# Mutating a nanobody against a DUF3368 domain-containing protein

An arginine on a helix of the target, a DUF3368 domain-containing protein, meets the starting nanobody's CDR3 loop through a hydrogen bond, a salt bridge and side-chain packing all at once. Around it lie both nonpolar and charged patches.

Target sequence: MSGIVSNATPLIYLAKVGKIDLLRKVFGEVFIPDEVKIEAVDRGKHLGERDAYVIERAIDEGWLKVLSAEIVEVPIKLEPGEAAVLSLAKKLGLREVLMDEVSARVAARLLDLTPRGTVFVLLKALEVKEIDLNGFLEVLNQMIRHGFRLKEEVYVEAVREARRVAAET

Starting nanobody (VHH) sequence: QVQLQESGGGLVQAGGSLRLSCAASGSTSSIYAMGWYRQAPGKEREFVAAIITGGSTGYADSVKGRFTISRDNAKNTVYLQMNSLKPEDTAVYYCAVFLESIDIREYWGQGTQVTVSS

Folding the sequences together gives this model.
């Protein structure tokens, strides 16, 4: 099976900056557990967040799919949505998970899964020329302006990697 | 670049104890988690224990209650206290560190042998 299982954070921030389609373009199909749908769509709509409607439209379009899975044992304590993402990836036989929280990404590695952050999505989009270097920087900075948290060291690394990818293509 | 040095392995009788150490050096400022894995002959490497910055720990079911992981942040050193050892604990024990990056980066030690005789 191809595709990726996603946590709420990547959906929310890409939706906020009008770039949720990059997920479809990079991964084709994206899967979320019920817990993530509740957080990103149901709670967001209840709070009046416009990105919740963008995410709901992605579900309606059929490429963002909501599935359930029995929660597996996780080696470290996680939020319920994070545990559900890892459990769904195991159920579907998918090795990649889209998560930005460091503890969740470490938990993915402890379960022999490959965590990818939202920055990875932007780097892949740049690699396949869906965005150029200026577009990469603008999207990343707009996500940060909306509250996407990124350590300074990781931001520097991301910009450096984007320059390298752009130079190679 | 992180270099890892494990120590504390050896031969011990069943029911005994050992304490493993793993010291990290090099570019250690971004280490988020440290842990231990083990690999017995003819088996896949398996998770044993991990400790995350802030003190949260996790253990494999097979070692809960017998093994304790701890960390000295000033020394960038992780310890595995192994009590009530069983022959089934015989394996090469590997230290691993996880660094915050665009993706999680990980570094592995060369391993230290633990042999538990019956």
């Amino acid at each position: 099976m191809s595709g990726i299982v996603s946590n709420a954070t990547p959906l929310i921030y890409l939706a906020k900056v009008g770039k949720i389609d990059l997920l479809r373009k990079v991964f084709g199909e994206v899967f979320i557990p019920d817990e993530v749908k509740i957080e990103a769509v149901d709670r967001g709509k209840h709070l009046g967040e416009r990105d919740a409607y963008v995410i709901e439209r992605a579900i309606d379009e059929g490429w963002l799919k909501v599935l359930s899975a029995e929660i597996v044992e996780v080696p470290i304590k996680l939020e319920p949505g994070e545990a559900a993402v890892l459990s769904l990836a195991k159920k579907l036989g998918l090795r990649e998970v889209l998560m930005d929280e460091v503890s969740a990404r470490v938990a993915a590695r402890l379960l022999d899964l490959t965590p990818r952050g939202t920055v990875f999505v932007l780097l892949k989009a740049l690699e396949v020329k869906e965005i150029d270097l200026n577009g990469f920087l603008e999207v990343l900075n707009q996500m940060i302006r909306h509250g996407f948290r990124l350590k300074e060291e990781v931001y520097v690394e991301a910009v450096r990697e984007a320059r390298r990818v752009a130079a190679e293509t | 670049q992180v270099q890892l040095q494990e120590s504390g392995g050896g031969l011990v009788q069943a029911g005994g104890s050992l304490r493993l150490s793993c010291a990290a050096s090099g570019s250690t400022s971004s280490i988020y988690a440290m842990g231990w894995y083990r690999q017995a002959p003819g088996k896949e490497r398996e998770f044993v224990a991990a400790i995350i910055t802030g003190g949260s720990t996790g253990y494999a079911d097979s070692v809960k209650g017998r093994f304790t992981i701890s960390r000295d942040n000033a020394k960038n050193t992780v310890y595995l206290q192994m009590n009530s050892l069983k022959p089934e604990d015989t394996a090469v024990y590997y230290c691993a560190v996880f660094l915050e990056s665009i993706d999680i980066r990980e570094y592995w030690g060369q391993g230290t042998q633990v042999t538990v005789s019956s």

All structures and binding effects here are computed, and it would take experiments to confirm them. Residues are numbered sequentially along each chain, without an antibody numbering scheme.

The arginine is target R105, on a helix that also presents V102, S103, V106, R109 and L110. Binder CDR3 runs across it and reaches target V119, L123, K151 and E157, while CDR1, CDR2 and the framework cover the helix's nonpolar face and nearby P75 and I76. Each variant is made from, and compared with, the best design so far, called the incumbent.

## E100D

Binder E100, in CDR3, packs against target V102 and K151 and forms a salt bridge with the lysine. With aspartate here, predicted affinity is lower. D100 keeps the salt bridge but no longer packs on K151, and binder S101 loses its hydrogen bond to target E157. The side chain's length probably matters along with its charge.

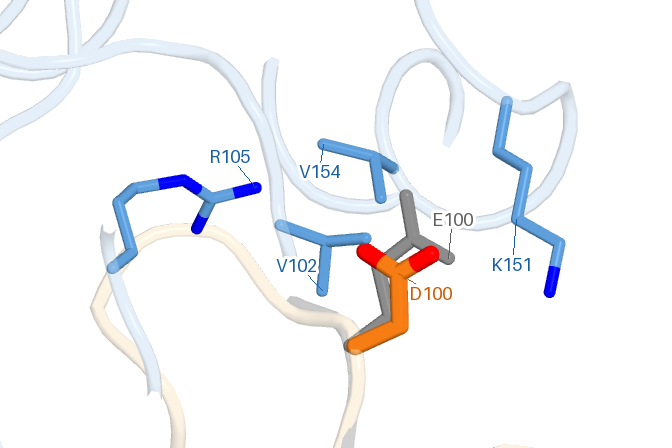
E100D beside target V102, R105, K151 and V154, with the old side chain gray, the new one orange and target residues blue. Here and below, any dashes link polar atoms that lie close in one sampled model; the text follows the consensus of the predictions, so the two can differ.

## E100H, S101K and I102V

In CDR3, E100 pairs with target K151, S101 hydrogen-bonds to E157, and I102 lies against V119, L123, E157, A158 and E161. The modelled interface deteriorates when all three change. H100 gains target V154 but has no salt bridge, K101 merely packs on E157, and the shorter V102 of the binder falls short of L123 and E161. Any of these losses could be responsible.

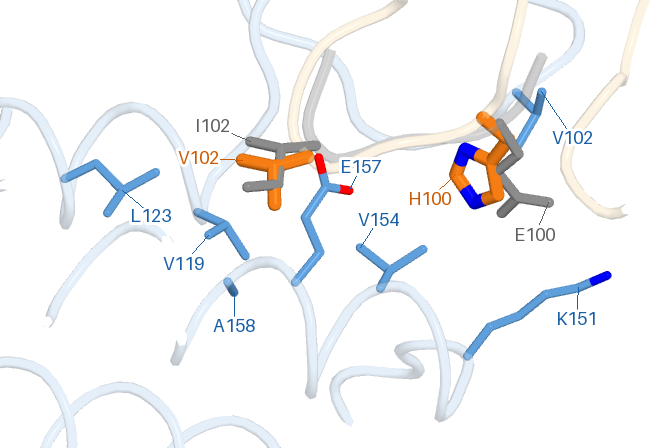
I102V and E100H among target V102, V119, L123, K151, V154, E157 and A158.

## I104L

Binder I104, in CDR3, rests on target R105 and R109. Leucine makes predicted affinity much higher, and this variant becomes the incumbent.

L104 stays on both arginines and also reaches target V106 and P115. Elsewhere, binder A50 packs on target L110, F98 on R109, and the S101 backbone hydrogen-bonds to target R105. Leucine branches farther from the backbone than isoleucine, which may let it settle between the arginines' aliphatic stems and help seat the loop.

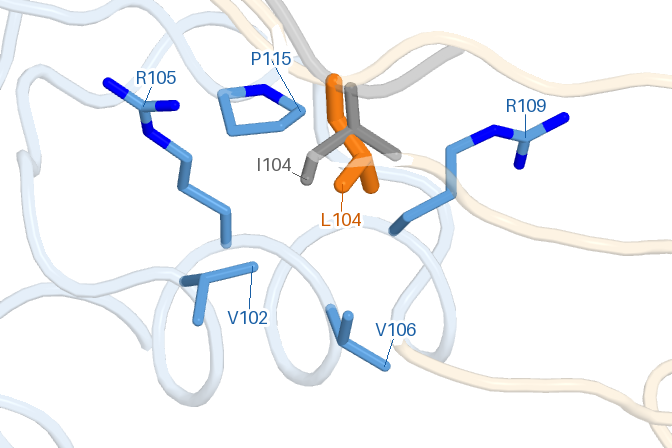
I104L with target V102, R105, V106, R109 and P115.

## S101T

Binder S101 now hydrogen-bonds to target E157 and, through its backbone, to target R105. Threonine lowers predicted affinity. The backbone bond survives, but the bond to E157 goes, as do several contacts of nearby binder D103. The added methyl group may turn the hydroxyl away or nudge the loop.

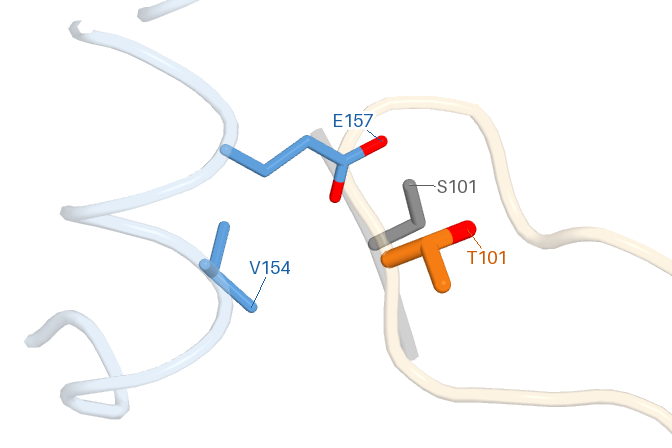
S101T next to target V154 and E157.

## I102L

Binder I102 fills a largely nonpolar recess bordered by target V119, L123, E157, A158 and E161. Here the switch to leucine makes the modelled interface deteriorate sharply. L102 picks up V154 but leaves L123 and E161, and binder S101 loses its bond to E157. The earlier valine also missed L123, suggesting that this recess needs both the length and the branching of isoleucine.

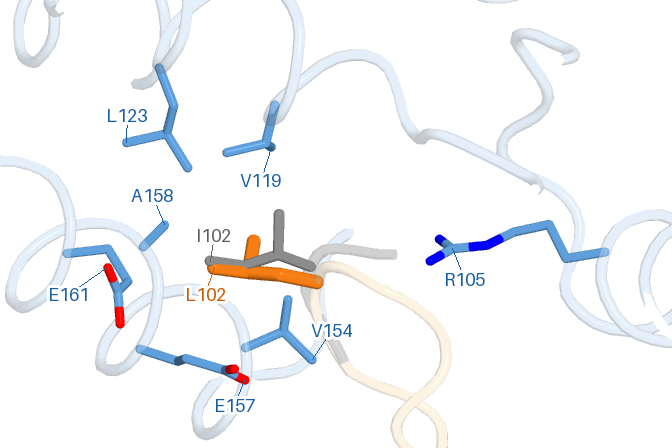
I102L amid target R105, V119, L123, V154, E157, A158 and E161.

## Y32N, A33R and F98S

In CDR1, Y32 covers target V102, S103 and V106, and A33 touches V106. In CDR3, F98 lies on target R109 and L110. Predicted affinity is far lower for the triple variant, which cannot be placed reliably on the target. Removing two aromatic rings and adding a bulky charge plausibly spoils the nonpolar contact, though the effects cannot be separated.

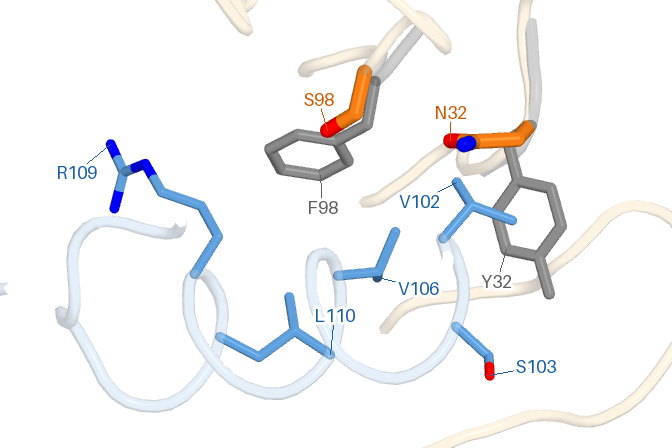
Y32N and F98S, with the variant laid onto the earlier design's pose, near target V102, S103, V106, R109 and L110.

## Y32F, G58S and S101I

Binder Y32 lies on the target helix, G58 in CDR2 only grazes target P75, and S101 bonds to target R105 and E157. Together, these mutations bring a large drop in predicted affinity. The predicted pose is too uncertain for contacts to explain it. Isoleucine cannot make serine's side-chain hydrogen bond, but the lost tyrosine hydroxyl or glycine flexibility could also matter.

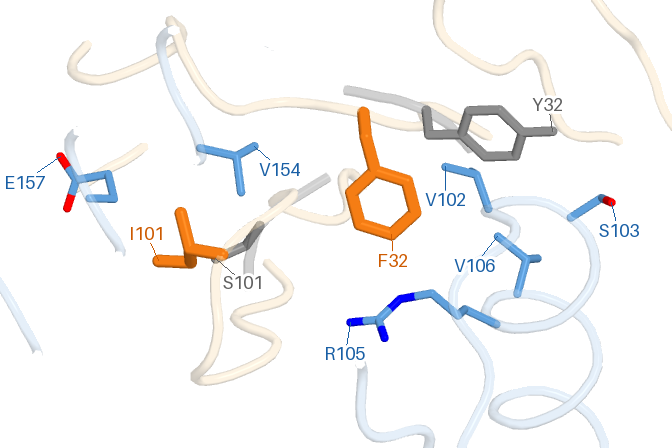
Y32F and S101I with target V102, S103, R105, V106, V154 and E157.

## S101D, I102L and L104I

Binder S101 bonds to target E157, I102 reaches L123, and L104 packs on target R105, V106, R109 and P115. The modelled interface deteriorates badly. D101 sets a negative charge beside E157, and L102 again misses L123. Both look unfavorable, and L102 was already costly alone. I104 keeps leucine's packing partners here, so contacts alone do not capture the difference between those two residues.

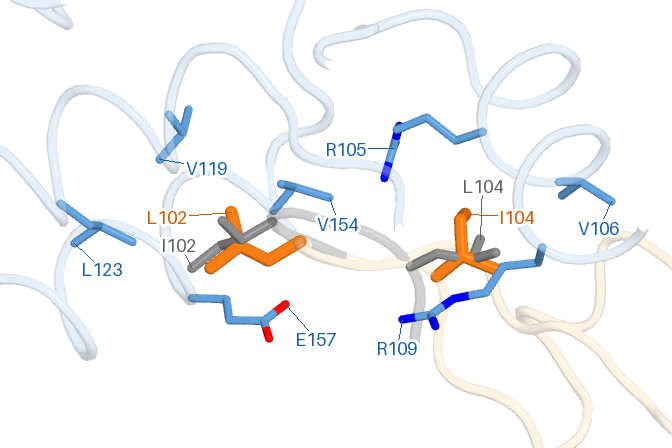
I102L and L104I against target R105, V106, R109, V119, L123, V154 and E157.

## A50S

Binder A50, in CDR2, packs on target L110. Predicted affinity is lower with serine, which makes only glancing contact with that leucine. A hydroxyl is probably a poor match for this nonpolar spot.

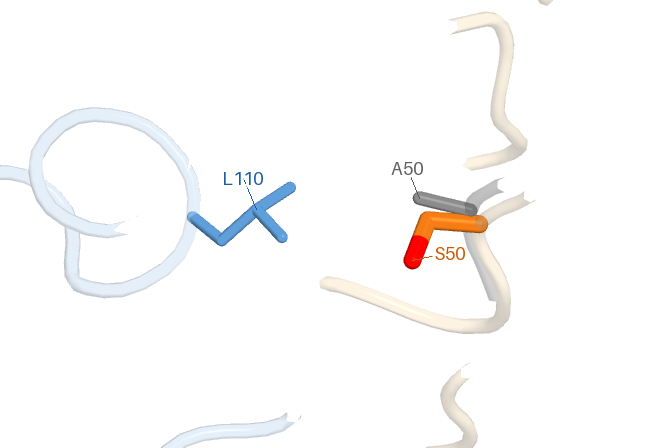
A50S beside target L110.

## L104Y

Binder L104 sits among target R105, V106, R109 and P115. On changing it to tyrosine, the modelled interface deteriorates. Y104 keeps R109 and P115 and reaches T114, but gives up target R105 and V106. The ring seems too large for leucine's niche and lies farther from the helix.

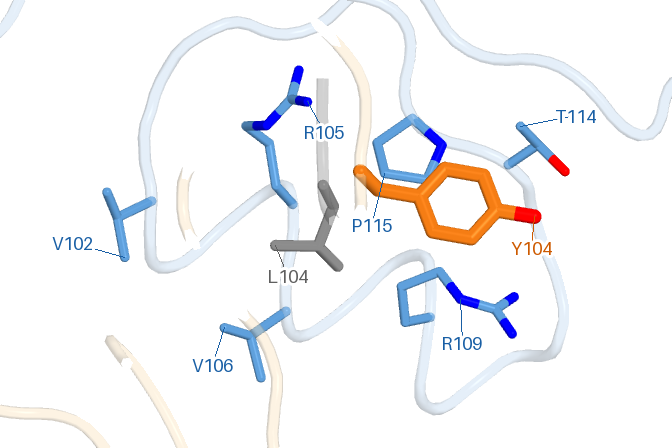
L104Y with target V102, R105, V106, R109, T114 and P115.

## E100R, D103E and R105Q

Each of these CDR3 residues makes a salt bridge: binder E100 with target K151, D103 with R116, and binder R105 with E157. D103 also packs on target R116 and F120 and hydrogen-bonds to target R105 and G117. The variant's predicted affinity is much lower.

R100 lies against the similarly charged K151, Q105 finds no stable partner, and E103 retains just the R116 bridge. Lost charge pairing is a likely cause, though no single mutation can be blamed.

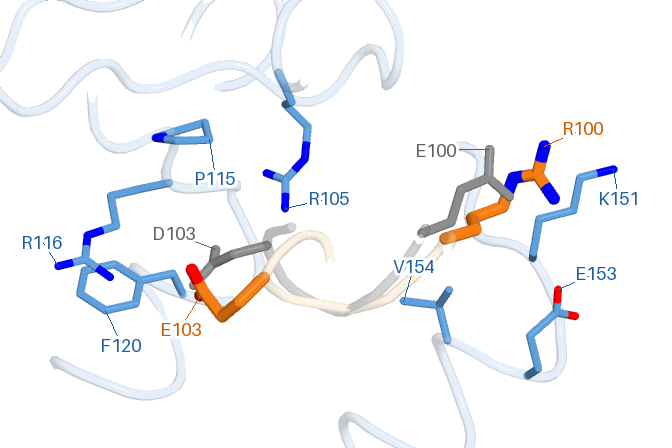
D103E and E100R near target R105, P115, R116, F120, K151, E153 and V154.

## Y32D

Binder Y32 spans target V102, S103 and V106. Aspartate leaves predicted affinity lower. D32 still touches V102 and gains a salt bridge to K151, but uncovers S103 and V106. The new ion pair apparently does not repay the loss of the ring's broad packing.

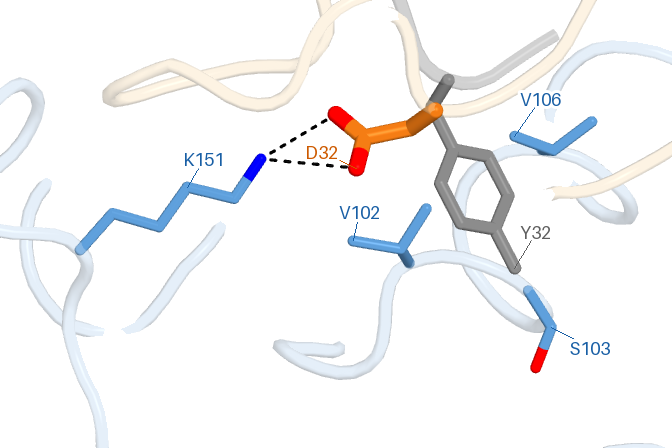
Y32D with target V102, S103, V106 and K151.

## E106W

Binder E106, in CDR3, both packs on target R109 and forms a salt bridge with it. The modelled interface deteriorates steeply with tryptophan. W106 hardly meets R109, and binder S101 loses its bond to target E157. An indole can stack on arginine, but this one evidently offers little in place of the negative charge.

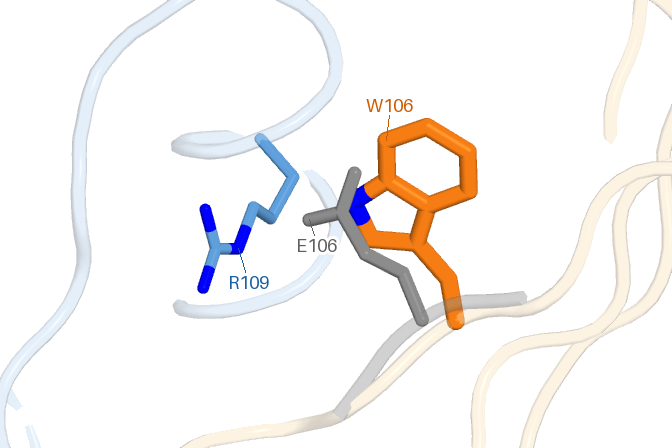
E106W beside target R109.

## I52L, F98W and S101T

Binder I52, in CDR2, touches target I76, F98 packs on R109 and L110, and S101 hydrogen-bonds to target R105 and E157. Predicted affinity is higher, and all three mutations join L104 in the new incumbent.

L52 adds target V106 to its contact with I76, and W98 presents a larger ring to R109 and L110. T101 again lacks the bond to E157. Binder D103 gains a backbone bond to R109 but sits near the like charge of E157. Since S101T was unfavorable alone, the gain probably comes from L52, W98 or the combination.

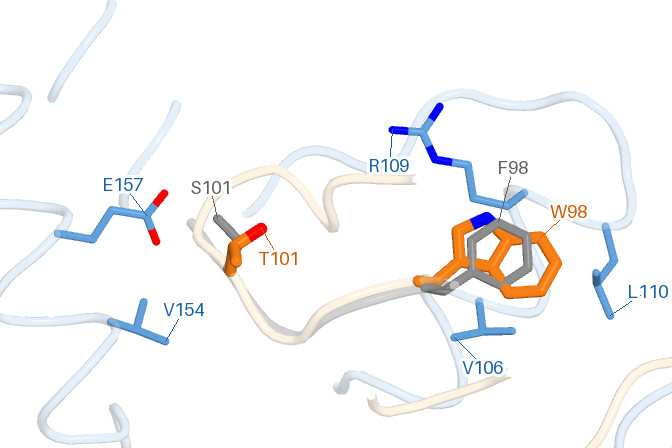
S101T and F98W with target V106, R109, L110, V154 and E157.

## A33K

Binder A33, in CDR1, tucks against target V106. With lysine, predicted affinity falls a long way and no dependable pose emerges. A long, charged side chain probably cannot fit this close nonpolar contact, which would also be consistent with the earlier variant carrying A33R.

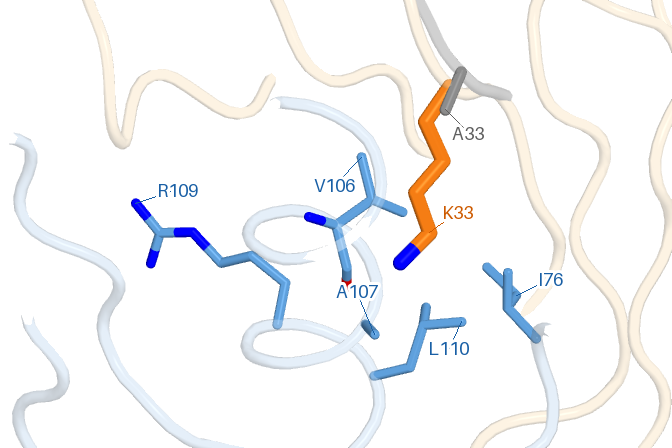
A33K, with the variant laid onto the earlier design's pose, near target I76, V106, A107, R109 and L110.

## The final design

The best design overall carries I52L, F98W, S101T and I104L. Its predicted affinity is much higher than the starting nanobody's, and its interface is modelled with confidence.

Final sequence: QVQLQESGGGLVQAGGSLRLSCAASGSTSSIYAMGWYRQAPGKEREFVAAILTGGSTGYADSVKGRFTISRDNAKNTVYLQMNSLKPEDTAVYYCAVWLETIDLREYWGQGTQVTVSS

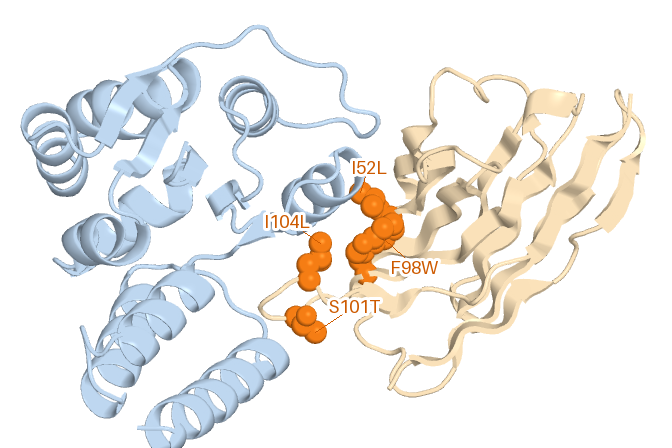
The whole final complex, with the target pale blue, the binder pale orange and side chains that differ from the start as orange spheres.

## What the target wants

The predictions favor closely fitted aliphatic side chains in CDR3: isoleucine at binder position 102, reaching target V119 and L123, and leucine at 104, against target R105, V106 and P115. Over the helix's nonpolar face they favor tyrosine at 32 and alanine at 33 and 50, with framework F47 on target P75 and L110. L52 and W98 suit this face too, though they are supported only as part of a combination.

Around that core, the models favor binder E100 opposite target K151 and E106 opposite R109, and they retain binder R105 opposite E157. Position 101 appears to prefer a small hydroxyl residue, with serine ahead of threonine when compared directly.

The predictions argue against long charged residues at 33, a polar one at 50, leucine at 102, tyrosine at 104, and giving up the length of E100 or the charge of E106. Even isomers are not interchangeable in these models: the same isoleucine-to-leucine mutation helps greatly at 104 and hurts greatly at 102.